An aspartate stands out beside the long, mostly hydrophobic helical surface that forms the binding site on the target, a Syntaxin N-terminal domain-containing protein from Perkinsus. The starting design, an 89-residue minibinder, lays its fifth helix along this surface and meets the aspartate with an arginine. All structures and binding outcomes here are computed predictions, not measurements.

Target sequence: MMNNDDDDIDGVRKMIDEAVMLTSSAQRDVTQFKEYVSNAPTPQDAMNRQQMLNKFTNNVSNVAKQLEDVIKRYANIKKNTTGKNDWIQYGKDEVIIIIIDIIS

Starting binder: MLSLYELLEDKDALEKFMANMSPEQQKNVKYAVKGYKKEKAANGEDDDDDDDFADLLGDLDEDIPDEEFNVLSRVGMVFMFVQLIAMEL

Predicted structure:
């Protein structure tokens, strides 16, 4: 029996699903922060808020790209071992959408 | 195999997890841990092991706005998931 592989698949799938959801939440926070920047009461506040926004955008973009990379690696391993990879491809597409949204 | 929630509650495992990371990557992990414990406290699941984490989390900035902290903690959690997935591969 390949119980270890099934347990690993369930654990990695759950981690991917949660990571995608958290990345989406972080991206929404960044989008909301753009409004916070435009509501700055002084030019000094606007500059400080813009610096934070730049930092957040880079942070979310970086982890989203890393997440996409590990999803691709997992999909390739599951493809080679004849696992269930339909939802893995779906999760990769969702992360790609998040990355596109961040850089737009 | 490591579980993220086992890792978030075990200081020794967290130190081992961070041992080969850059200082910036370690900050990502620390923000995730702090966010997790803050959420536990808000849900009434507070416990006594927070004292063990004080020196682990002590180099984080204490006075950041909630808007910044929320982003940093969520990014940190994603980073931890990515590392755990990579370890399984």
């Amino acid at each position: 029996m390949m119980n270890n592989d099934d347990d690993d698949i369930d654990g990695v799938r759950k981690m991917i699903d949660e990571a995608v959801m958290l990345t989406s939440s972080a991206q929404r926070d960044v989008t909301q922060f753009k409004e916070y920047v435009s509501n700055a009461p002084t030019p000094q506040d606007a500059m400080n808020r813009q610096q934070m926004l730049n930092k957040f955008t880079n942070n979310v973009s970086n982890v989203a790209k890393q997440l996409e990379d590990v999803i691709k690696r997992y999909a390739n391993i599951k493809k080679n071992t004849t696992g269930k990879n339909d939802w893995i491809q779906y999760g990769k597409d969702e992360v790609i959408i998040i990355i596109i949204d961040i850089i737009s | 195999m490591l579980s993220l929630y086992e890792l978030l509650e075990d200081k020794d495992a967290l130190e081992k997890f961070m041992a080969n990371m850059s200082p910036e990557q370690q900050k990502n992990v620390k923000y995730a841990v702090k966010g997790y414990k803050k959420e536990k406290a808000a849900n009434g699941e507070d416990d006594d092991d927070d004292d063990d984490f004080a020196d682990l989390l002590g180099d984080l900035d204490e006075d950041i706005p909630d808007e910044e902290f929320n982003v940093l903690s969520r990014v940190g959690m994603v980073f931890m998931f990515v590392q755990l997935i990579a370890m399984e591969l």

Each mutant is made from, and compared with, the best design so far, called the incumbent.

## Glu67Gln

When you put Glu67Gln into the binder, predicted affinity holds. Early in helix 5, either side chain rests against target Phe33, so the charge seems dispensable. The starting design remains the incumbent.

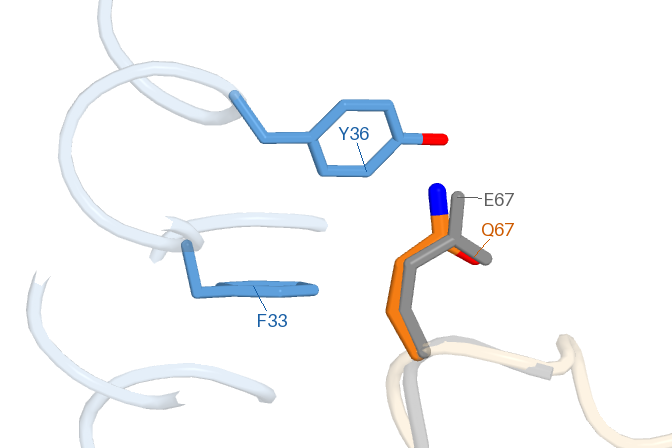
Glu67Gln beside target Phe33 and Tyr36, with the old side chain gray, the new one orange and target residues blue. These views use one predicted model apiece and draw its polar contacts as dashes; the text goes by what most predictions agree on, which may be fewer bonds.

## Asn28Phe

With Asn28Phe in place, modelled binding is stronger than for the incumbent. The asparagine, in helix 3, has no steady contact with the target, whereas the ring lies against target Asn59. Binder Glu67 also picks up target Tyr36. The larger side chain plausibly widens the interface beyond the main helix, and the mutation is carried forward.

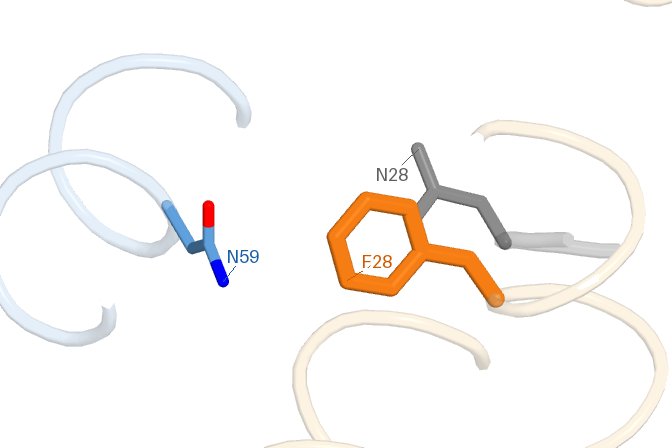
Asn28Phe with target Asn59.

## Val71Phe

Predicted affinity for the Val71Phe mutant stays about the same. In helix 5, the valine touches target Asp29, Val30 and Phe56, and the ring adds Ala26, Asn59 and Val60. However, binder Glu67 and Glu68 lose target Phe33, and Glu67 also loses Tyr36. Gains and losses may cancel, and valine stays.

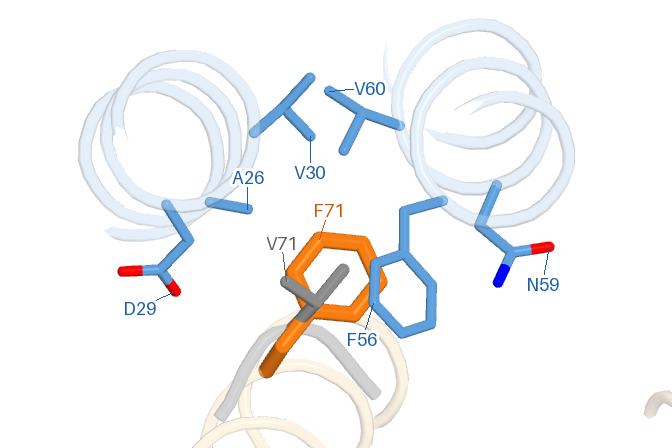
Val71Phe among target Ala26, Asp29, Val30, Phe56, Asn59 and Val60.

## Glu88Gly

Computed binding, given Glu88Gly, stays level. At the end of helix 5, the glutamate leans on target Val12 but sits near the like charge of target Asp8. Glycine removes that repulsion along with most of the contact, perhaps an even trade. The incumbent stands.

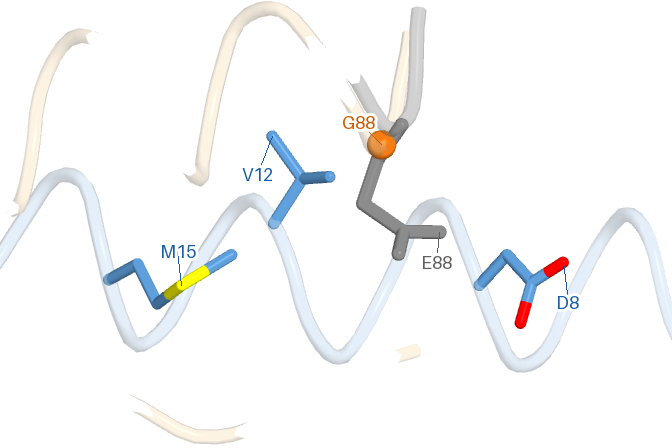
Glu88Gly near target Asp8, Val12 and Met15.

## Val71Tyr

Val71Tyr amounts to a predicted setback. Tyrosine keeps the valine's partners, adds target Ala26 and Val60, and hydrogen bonds to the target backbone at Phe56 and Val60. Binder Glu67 and Glu68 lose the same contacts as with phenylalanine, which is tolerated. That points to the hydroxyl, which may cost more to bury than its hydrogen bonds repay. The mutation is dropped.

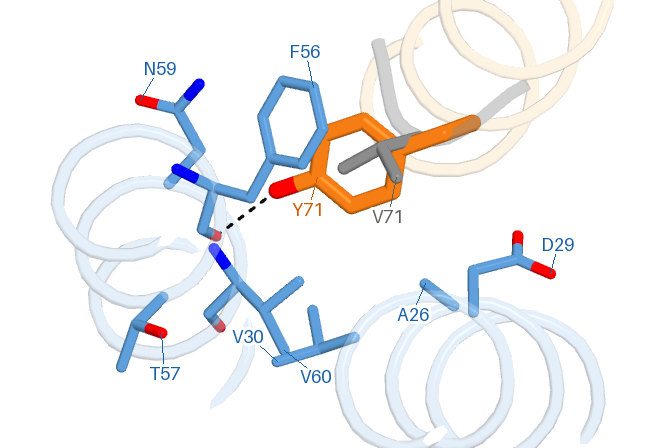
Val71Tyr among target Ala26, Asp29, Val30, Phe56 and Val60.

## Val78Phe

When you put Val78Phe into the binder, expected affinity falls. Midway along helix 5, the valine fits against target Leu22, Thr23 and Val63, and the ring extends to Ala64 and Leu67. New contacts form elsewhere too, but binder Val75 loses target Asn59, Val60 and Val63. The bulk probably lifts the neighbouring turn away, and valine stays.

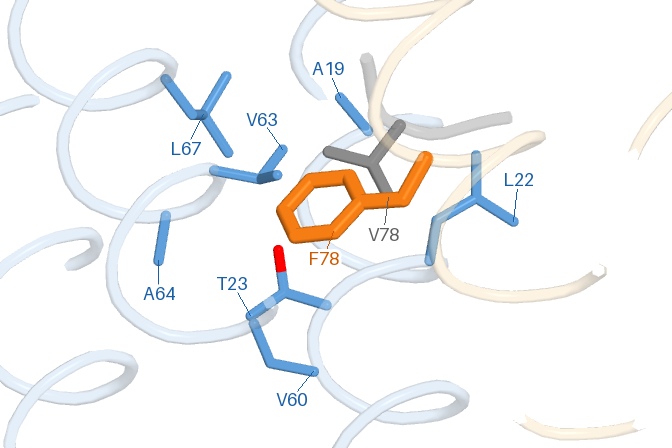
Val78Phe with target Leu22, Thr23, Val63, Ala64 and Leu67.

## Glu68Met

With Glu68Met in place, predicted binding is about the same as for the incumbent. Both side chains touch target Phe33, Met52 and Phe56 from early in helix 5, and binder Met1 gains target Val12. A nonpolar residue looks suited to this patch but brings no evident benefit and is not kept.

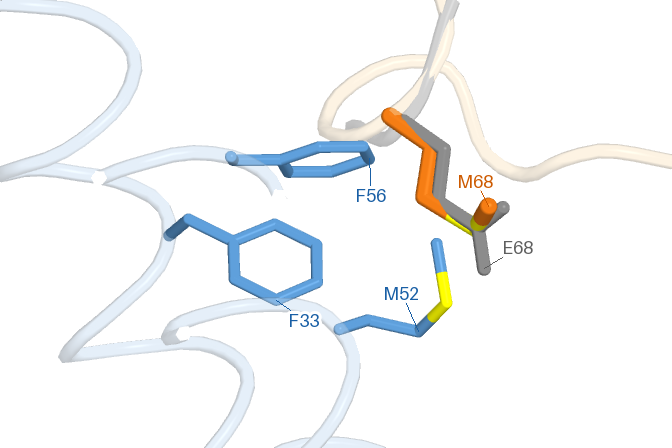
Glu68Met against target Phe33, Met52 and Phe56.

## Ile85Pro

Predicted affinity for the Ile85Pro mutant goes down sharply. Late in helix 5, isoleucine sits among target Met15, Ile16 and Val70. Proline loses Ile16, and binder Val75 parts from target Asn59 and Val60. New contacts, including hydrogen bonds to target Gln66 and Arg73, do not compensate. Proline lacks a backbone amide hydrogen, so it likely distorts the helix as well as filling less space. Isoleucine stays.

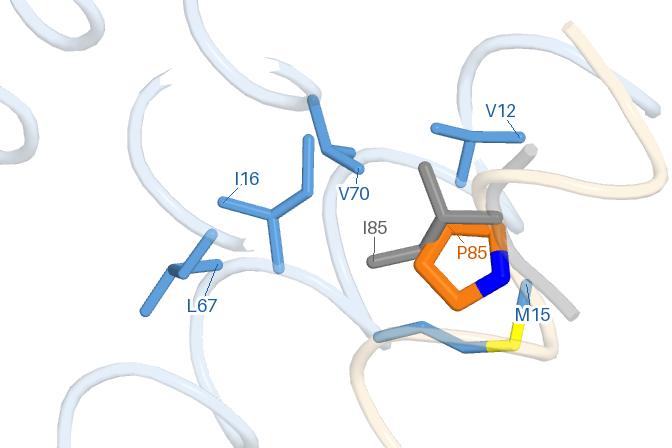
Ile85Pro with target Met15, Ile16 and Val70.

## Leu72Val

Modelled binding, given Leu72Val, stays level. The shorter side chain still reaches target Phe56 from helix 5, suggesting that leucine's extra length matters little. The incumbent is unchanged.

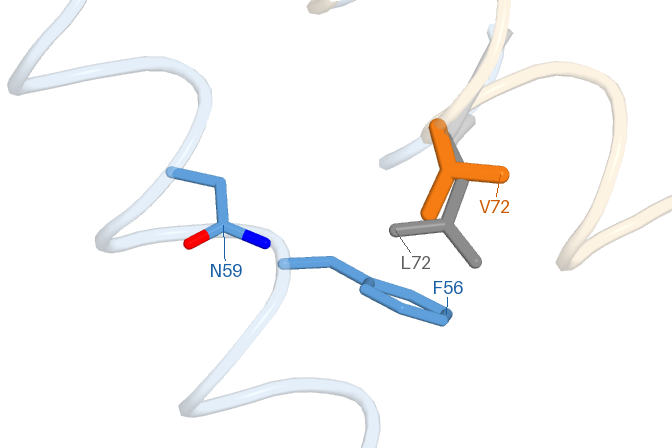
Leu72Val near target Phe56 and Asn59.

## Arg74Tyr

Arg74Tyr is, by prediction, a neutral change. The helix 5 arginine lies along target Ser25 and Ala26 and forms a salt bridge with Asp29. Tyrosine gives up the bridge but reaches target Leu22. Among mixed shifts elsewhere, binder Glu68 gains a salt bridge to target Lys55, which may help offset the loss. Arginine is retained.

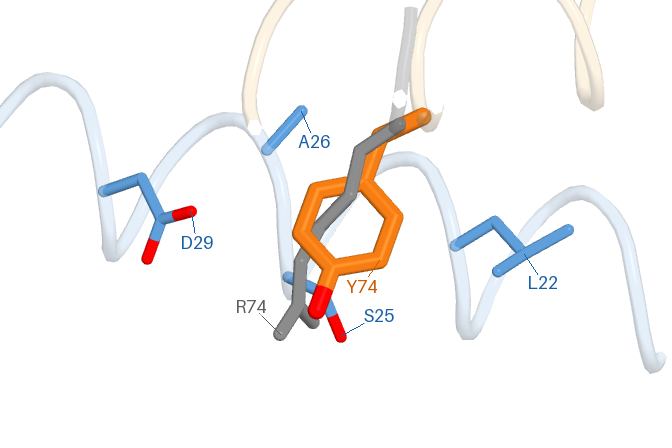
Arg74Tyr with target Leu22, Ser25, Ala26 and Asp29.

## Glu67Leu

When you put Glu67Leu into the binder, computed affinity holds. Leucine keeps target Phe33 and exchanges Tyr36 for Asp29 and Gln32, while binder Glu68 loses Phe33. Charged, polar and nonpolar residues fare alike here, so the position appears permissive. The incumbent stands.

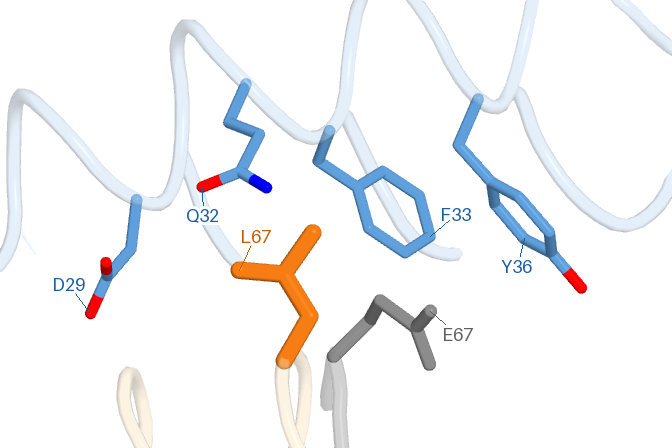
Glu67Leu beside target Asp29, Gln32, Phe33 and Tyr36.

## Arg74Phe

With Arg74Phe in place, predicted binding is far weaker than for the incumbent. Like tyrosine, this ring touches target Leu22, Ser25 and Ala26 and forfeits the Asp29 salt bridge, so the lost bridge alone cannot explain the result. Phenylalanine has no polar tip, and binder Glu68 loses target Phe33 without gaining Lys55. Either difference might matter, but the contacts do not settle it. Arginine stays.

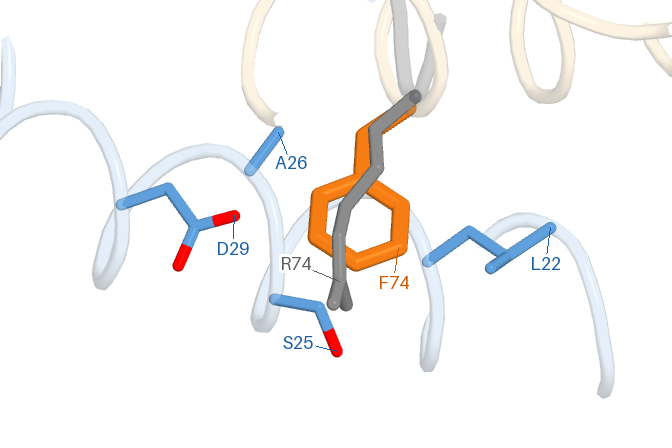
Arg74Phe with target Leu22, Ser25, Ala26 and Asp29.

## Pro65Ile

Predicted affinity for the Pro65Ile mutant is essentially unchanged. In the loop before helix 5, isoleucine takes over proline's contact with target Tyr36, while binder Glu67 loses its own. Proline's rigidity seems unnecessary, but the mutation is not adopted.

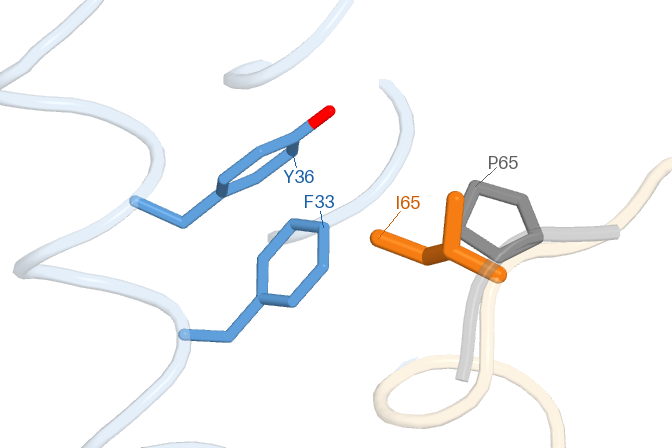
Pro65Ile near target Phe33 and Tyr36.

## Pro65Met

Expected binding, given Pro65Met, stays level. Methionine keeps target Tyr36 and extends to Met52, and binder Val82 gains target Val70. Binder Glu67, Glu68 and Leu72 shed contacts with the target's aromatic residues, possibly cancelling the gain. Proline stays.

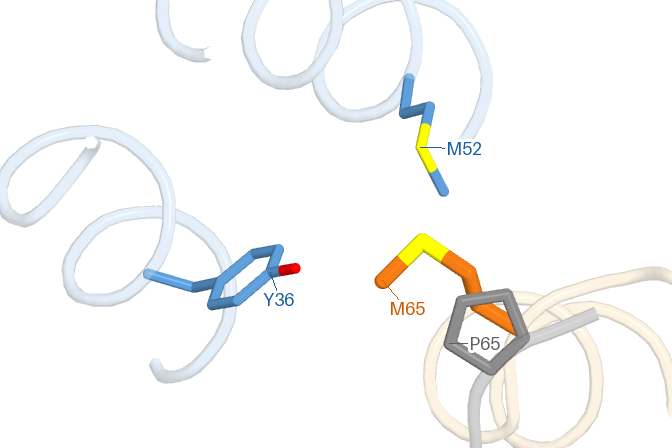
Pro65Met with target Tyr36 and Met52.

## Val75Gly

Val75Gly comes out as a computed setback. The helix 5 valine meets target Asn59, Val60 and Val63, whereas glycine only grazes Val63. Binder Phe28 shifts from target Asn59 to Val63, which binder Phe79 also reaches. Glycine probably leaves a gap and loosens the helix, and it is discarded.

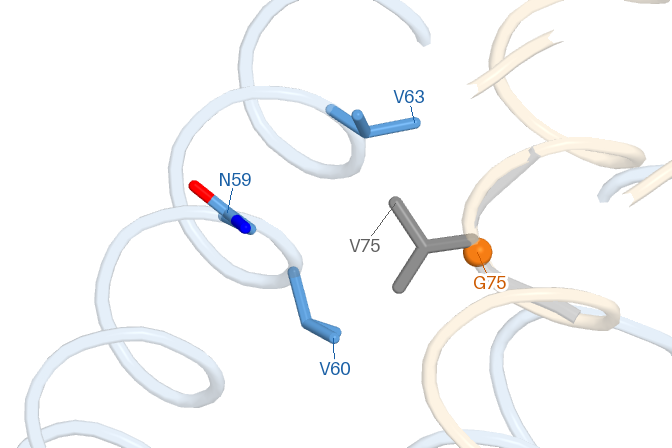
Val75Gly facing target Asn59, Val60 and Val63.

## Ile85Glu

When you put Ile85Glu into the binder, predicted affinity falls steeply. The mutant cannot be placed on the target with confidence, so there are no new contacts to read. A likely cause is the cost of burying a carboxylate among target Met15, Ile16 and Val70, the isoleucine's nonpolar partners. Isoleucine is retained.

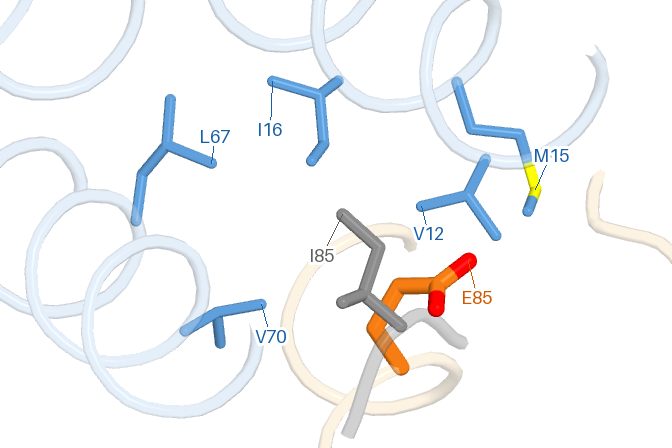
Ile85Glu with target Met15, Ile16 and Val70.

## Phe81Ile

With Phe81Ile in place, modelled binding is stronger than for the incumbent. Both helix 5 side chains touch target Met15, Glu18, Ala19 and Leu22, but the surroundings change. Binder Tyr5 settles against target Glu18, binder Val82 reaches target Val70, and binder Gln83 hydrogen bonds to target Gln66, although binder Val75 loses target Val60. The smaller side chain may let the helix seat more closely. Asn28Phe/Phe81Ile becomes the incumbent.

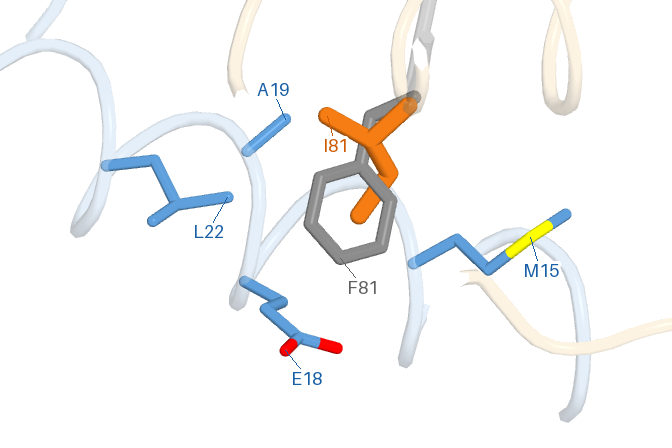
Phe81Ile among target Met15, Glu18, Ala19 and Leu22.

## Met77Leu

Predicted affinity for the Met77Leu mutant stays about the same. Either residue offers target Leu22 a nonpolar surface from helix 5, so they appear interchangeable. Methionine stays.

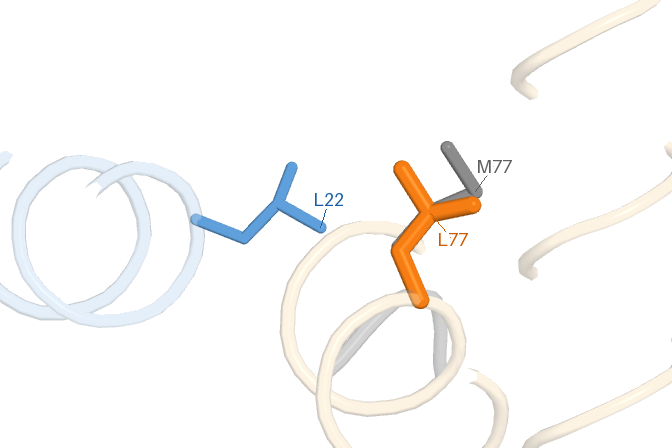
Met77Leu beside target Leu22.

## Glu24Gln

Computed binding, given Glu24Gln, stays level. The helix 3 glutamate only brushes target Asn59, and glutamine makes no lasting contact, so there is presumably little to gain or lose. The incumbent stands.

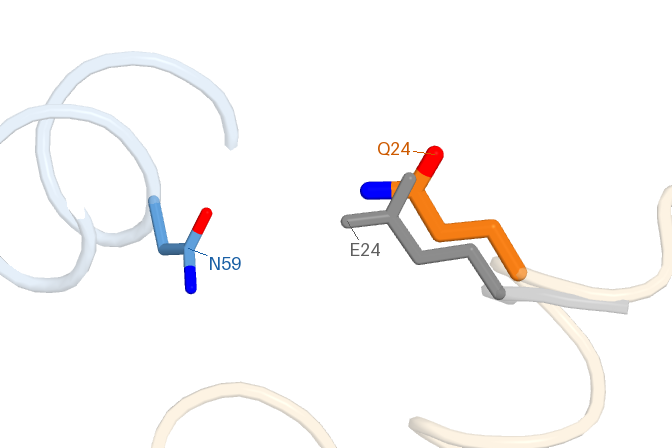
Glu24Gln near target Asn59.

## The final design

The best design is Asn28Phe/Phe81Ile. It is predicted to bind far better than the start, and its interface is modelled with confidence.

Final binder: MLSLYELLEDKDALEKFMANMSPEQQKFVKYAVKGYKKEKAANGEDDDDDDDFADLLGDLDEDIPDEEFNVLSRVGMVFMIVQLIAMEL

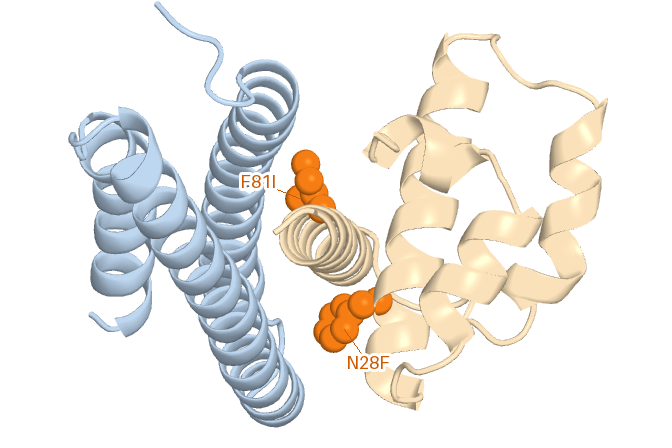
The final complex, with the target pale blue, the binder pale orange and the Asn28Phe/Phe81Ile side chains as orange spheres.

## What this target wants

The predictions favor an unbroken helix that presents compact, branched, nonpolar side chains to the target's hydrophobic surface. Binder Val75 and Val78 cover the region around target Val63, while binder Ile81 and Ile85 cover that around target Met15. At binder position 81, isoleucine does better than phenylalanine. Off the main helix, extra bulk helps at binder position 28, where phenylalanine reaches target Asn59. Binder position 74, near target Asp29, accepts arginine or tyrosine, both of which have a polar tip.

The substitutions tried at binder positions 24, 65, 67, 68, 72, 77 and 88 make little predicted difference. The binder residues to avoid are proline or glutamate at 85 and phenylalanine at 74 above all, followed by glycine at 75, phenylalanine at 78 and tyrosine at 71. A side chain that touches more of the target is not necessarily favored, especially when its neighbours lose their own contacts.